Researcher: The target is a HEAT repeat domain-containing protein from Streptomyces.

Target sequence: MRAVERLVTIALSDESHPVRESALHATCAAATHHELPYRVVEPLAVAADDFEPVLLDYVLGILAATHDPAALPVVERFLRHPHPEVRRVAAEEVRELRRSRESARPTAGGSPDVRRICSA

Starting minibinder: MEPPELFKKARELFRQGKYEEAARLFSQGASQRRLTEEEFLMVLASLFFILMKKEGLTRDEAVEEIRELGVDTEKFERIMRRR

Modeller: All structures and binding outcomes here come from computation, not measurement.

Researcher: What does R24S+L47E+E65V do to the binder?

Modeller: Computed binding goes down, so the parent stays. S24 loses arginine's contact with target P18, and V65 touches target A3 and L7 but gives up the salt bridge to R6. E47 hydrogen-bonds to target S22 and H25 in a shifted pose, apparently too little compensation.

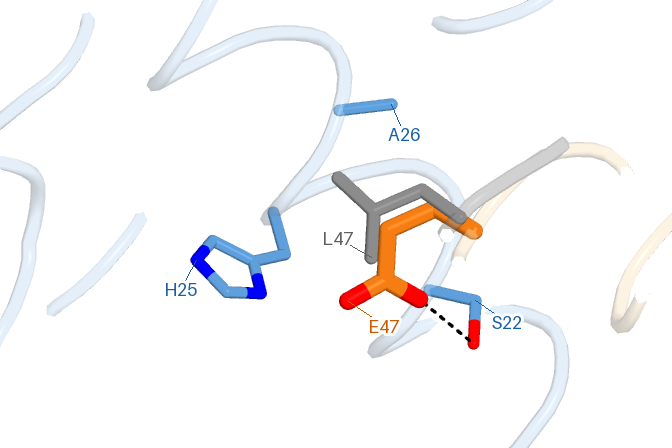
L47E near target S22, H25 and A26, with the old binder overlaid on the new pose; old side chain gray, new orange, target blue. In every panel, a dashed line is a polar contact in that particular model; the discussion ignores those that don't recur across predictions.

Researcher: And F48L+L69F?

Modeller: It is predicted to be strongly deleterious, with no reliable placement of the binder. In the parent, F48 lies against target A3 and R6, and L69 against A3. Shrinking one while enlarging the other may spoil their fit.

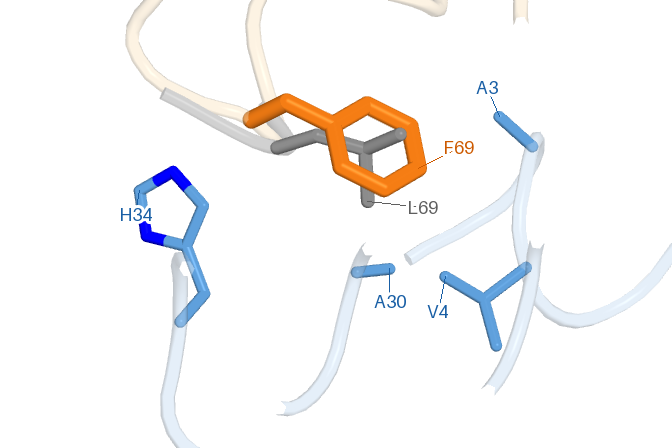
L69F beside target A3, V4, A30 and H34.

Researcher: What about F48I+V71S?

Modeller: This underperforms badly in silico, and the docking is uncertain. Isoleucine lacks the flat ring that meets target A3 and R6, while serine offers less nonpolar surface than valine to target H33. Either could matter.

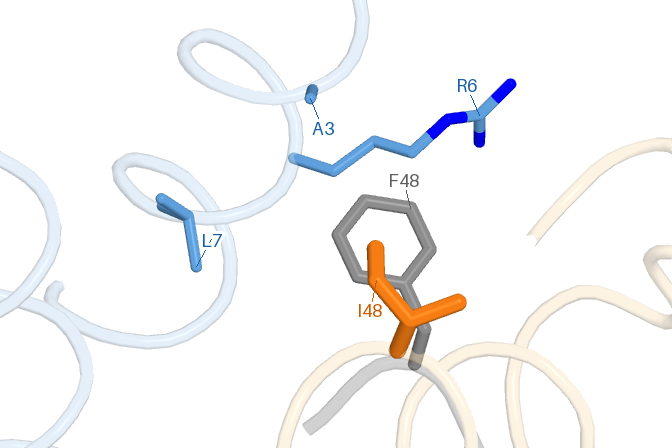
F48I with target A3, R6 and L7.

Researcher: How does E37A+K54E+E68T fare?

Modeller: Computed binding falls sharply, leaving no dependable pose. Binder K54 pairs with target D14, which glutamate would probably repel. Threonine may be too short for E68's hydrogen bonds to the backbone of target M1 and R2. E37 only grazes target H33.

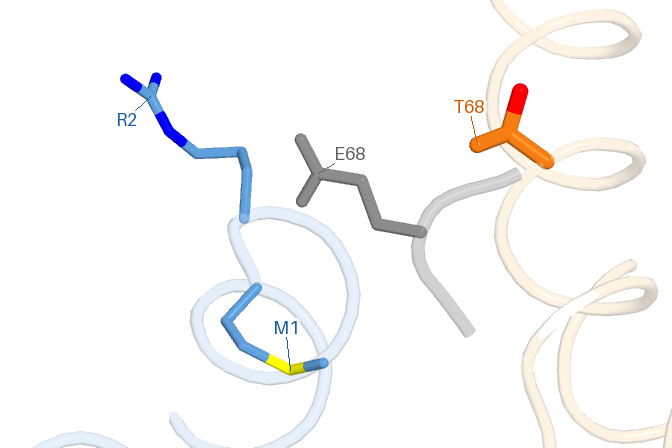
E68T near target M1 and R2, overlaid on the parent's pose.

Researcher: And R24Y+L47V+I50D?

Modeller: The set is predicted to be very harmful, and no convincing complex forms. The original side chains touch target P18, S22 with A23, and V19, respectively. Aspartate against nonpolar V19 is one plausible cost, and the shorter valine another.

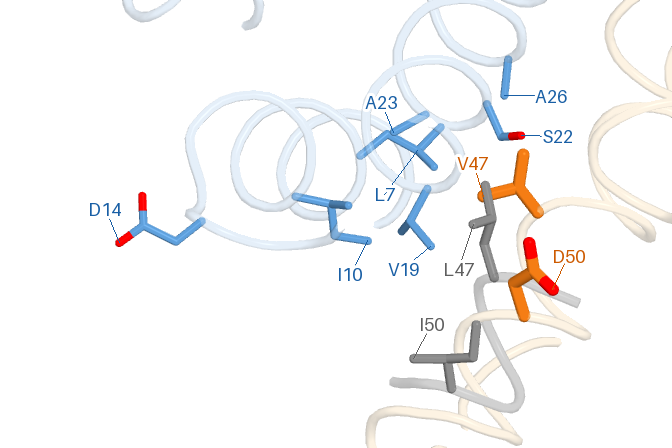
L47V+I50D amid target V19, S22, A23 and neighbours.

Researcher: What does L13A do?

Modeller: It is predicted to be neutral. Neither side chain at this position in the binder's first helix keeps contact with the target. The parent is unchanged.

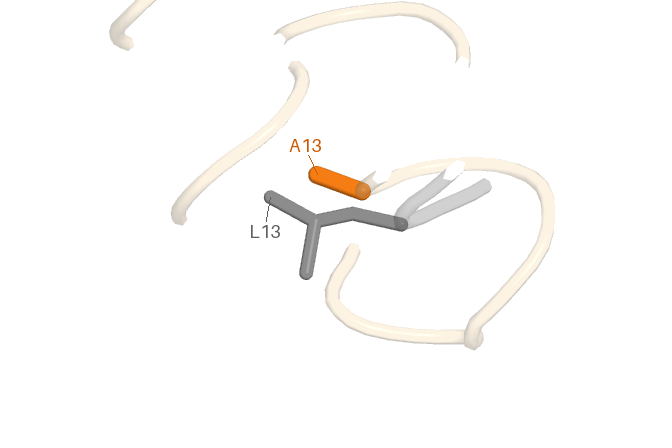
L13A, with no target residue near enough to show.

Researcher: How about F40L+I50L+L69H?

Modeller: Computed binding drops steeply, without a trustworthy pose. The parent's F40 covers target A26, A29, A30 and H33, I50 meets V19, and L69 meets A3. A smaller residue at 40 or a polar one at 69 could weaken that nonpolar contact, but the effects are entangled.

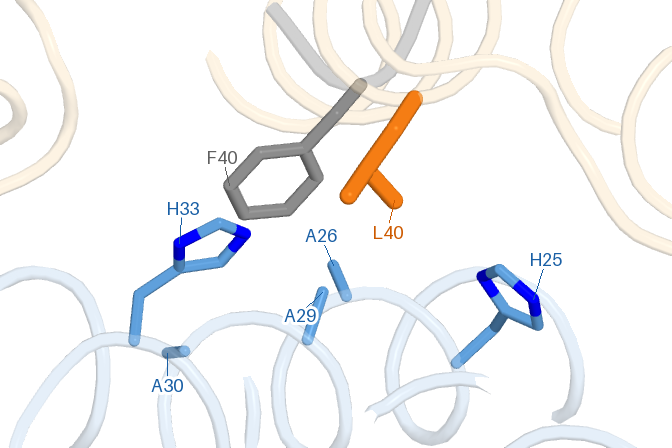
F40L facing target A26, A29, A30 and H33.

Researcher: And I50L alone?

Modeller: It outperforms in silico and becomes the parent. Leucine still touches target V19, and binder E20 gains a hydrogen bond to target S16. Branching farther from the backbone may suit this helical position. It also points to F40L, L69H or the combination as the previous step's problem.

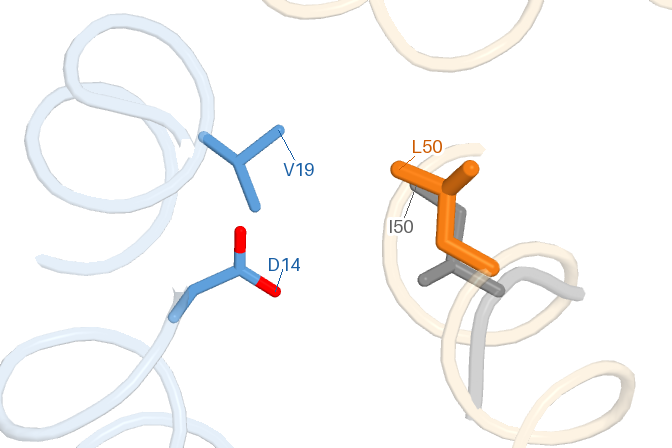
I50L next to target D14 and V19.

Researcher: What follows from E55D+L57F+E68Y?

Modeller: It is predicted to be highly deleterious, with the binding mode unresolved. Binder E55 forms a salt bridge with target R6, and L57 rests against that arginine. Aspartate may fall short, phenylalanine may crowd it, and tyrosine may lose E68's hold on the target's first residues.

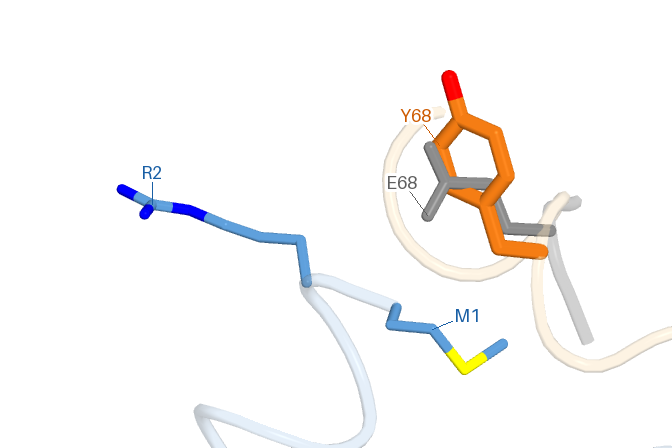
E68Y by target M1 and R2, overlaid on the parent's pose.

Researcher: And F40R+F49L+L51Q?

Modeller: Together they are predicted to be harmless, but are not carried forward. R40 only brushes target A29 and H33, while Q51 adds a hydrogen bond to target R6 and touches I10. Position 49 stays off the interface. Binder L35 gains contact with target H25 as S27 loses its hydrogen bonds there, so gains and losses may cancel.

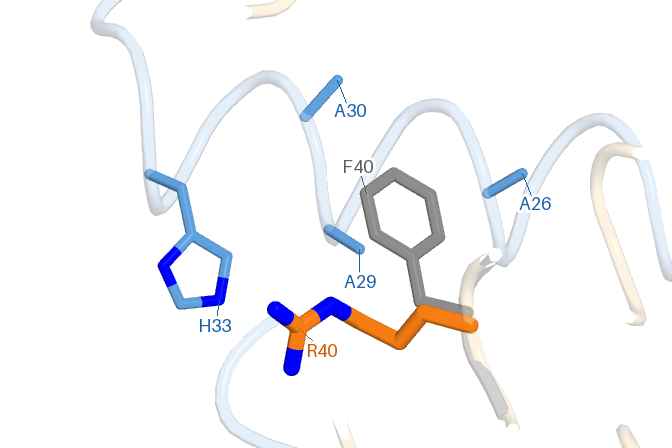
F40R opposite target A26, A29, A30 and H33.

Researcher: What about F40R+V43Q?

Modeller: Computed binding goes up, making this the parent. Valine hardly reaches target S22 and A26, whereas the longer, polar Q43 hydrogen-bonds to S22 and H25. Of phenylalanine's partners, R40 keeps only H33. Binder L35 again meets target H25, and S27 stops hydrogen-bonding to it. Q43 plausibly drives the gain, though it is never tested alone.

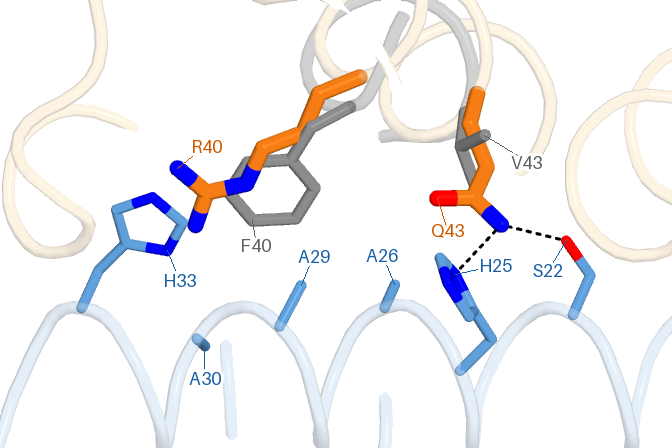
F40R+V43Q along target S22, H25, A26 and H33.

Researcher: How does S27T+L51Q+E55V compare?

Modeller: It is predicted to be beneficial, and all three mutations join the parent. T27, with its extra methyl, extends contact to target E21 and hydrogen-bonds to S22. Q51 hydrogen-bonds to target R6 while still touching I10, perhaps offsetting the R6 salt bridge that V55 gives up. New salt bridges link binder K54 to target E15 and binder E68 to target R2. The credit cannot be divided.

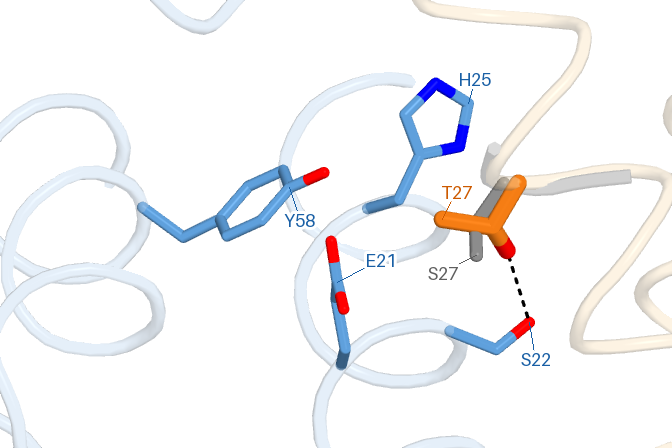
S27T among target E21, S22, H25 and Y58.

Researcher: And Q43E+E68Y?

Modeller: This underperforms by a wide margin in silico. The binder docks differently, with E43 pairing with target R6 in place of glutamine's hydrogen bond to H25. Y68 has no lasting contact, forfeiting the backbone hydrogen bonds and R2 salt bridge that may anchor the parent.

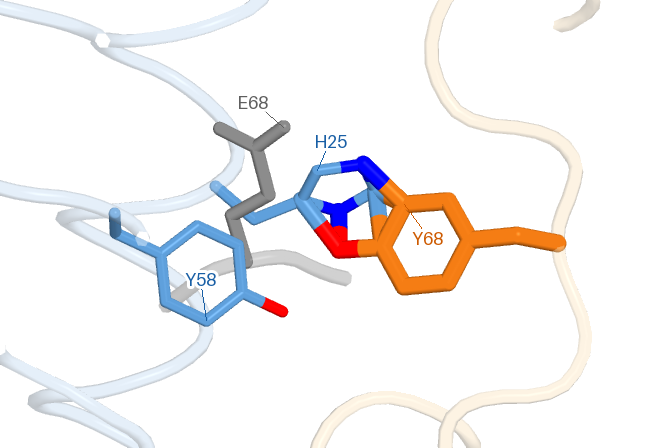
E68Y with target H25 and Y58, the old binder overlaid on the new pose.

Researcher: What does E20H+F48P give?

Modeller: Computed binding plunges, and the placement is unreliable. Proline removes the ring against target A3 and R6 and probably distorts the binder's third helix. Histidine may also disturb E20's hydrogen bond to target S16 and contact with V19.

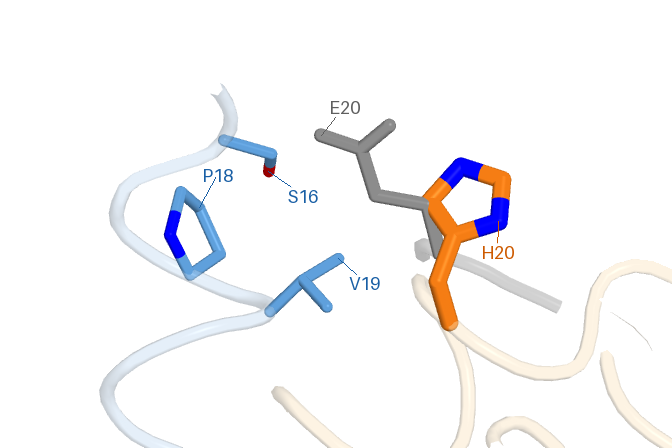
E20H near target S16, P18 and V19, overlaid on the parent's pose.

Researcher: How about F14Y+T27S+Q51V?

Modeller: It is predicted to be severely harmful, with no settled pose. Valine cannot make Q51's side-chain hydrogen bond to target R6, and serine drops T27's methyl. Yet earlier parents manage with S27 and nonpolar L51, and binder F14 is off the interface, so contacts explain this poorly.

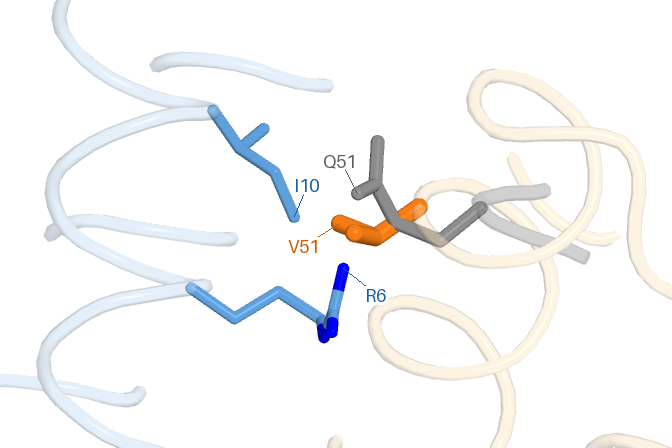
Q51V by target R6 and I10, overlaid on the parent's pose.

Researcher: And L50W+K54Y+E65N?

Modeller: It greatly underperforms in silico, yielding no credible complex. Tryptophan may be too bulky beside target V19. The other mutations remove the charges behind K54's salt bridges to target D14 and E15, and E65's to target R6.

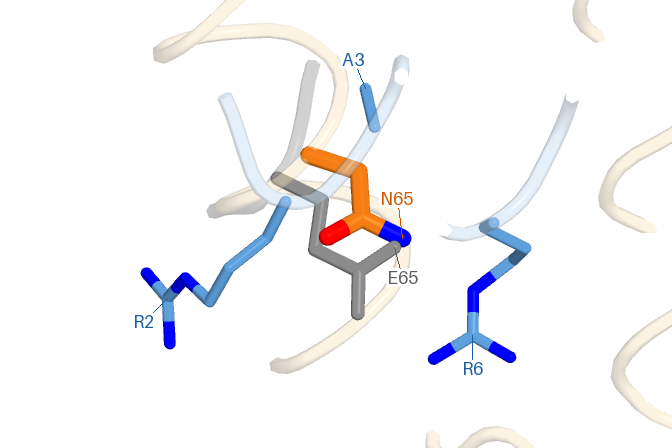
E65N near target R2, A3 and R6, overlaid on the parent's pose.

Researcher: What does E65R do?

Modeller: Alone, it is predicted to be strongly deleterious, leaving the pose undetermined. E65 lies against target R2 and A3 and pairs with R6, so arginine would likely turn attraction into repulsion. The variants carrying valine or asparagine here also lose ground, consistent with a need for negative charge.

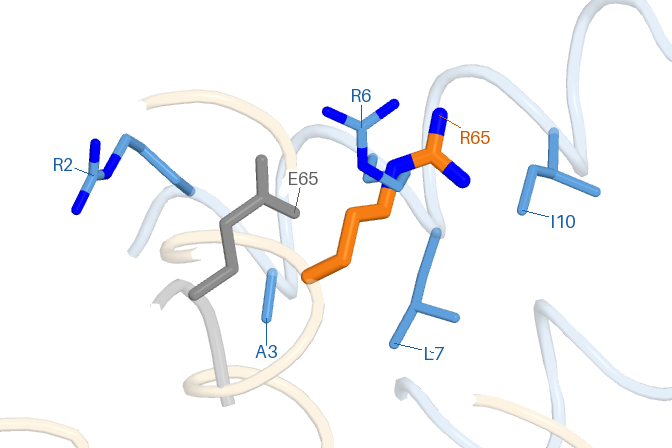
E65R near target R2, A3 and R6, overlaid on the parent's pose.

Researcher: Which design is best overall?

Modeller: The one carrying S27T+F40R+V43Q+I50L+L51Q+E55V. Its modelled interface is confident, and its predicted binding is far better than the starting design's.

Final sequence: MEPPELFKKARELFRQGKYEEAARLFTQGASQRRLTEEERLMQLASLFFLQMKKVGLTRDEAVEEIRELGVDTEKFERIMRRR

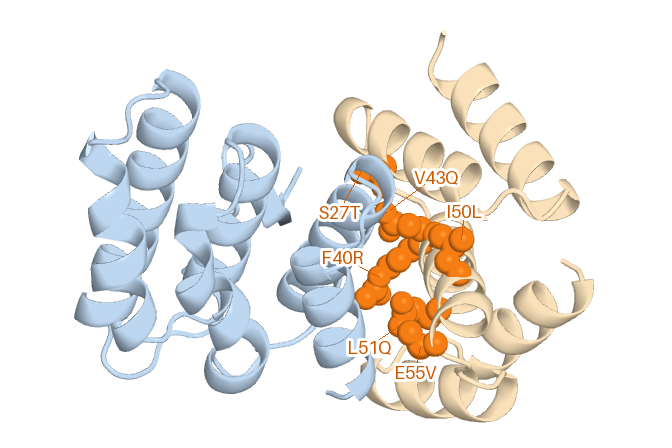
The final complex, target pale blue and binder pale orange, with changed side chains as orange spheres.

Researcher: What does this target want from a binder?

Modeller: The predictions favor acidic residues at binder 65 and 68, facing target R6 and R2, and lysine at 54, facing target D14 and E15. They favor a nonpolar middle, with binder F48 and L69 over target A3, L47 by S22 and L50 on V19. Uncharged hydrogen-bonding side chains suit the polar spots: binder T27 at target S22, Q43 at H25 and Q51 at R6. Binder 40 and 55 can change in the right company.

They argue against positive charge at 65, and against replacing F48, K54, E68 or L69. Only I50L and E65R isolate an interface effect, so the other preferences are inferred from combined mutations.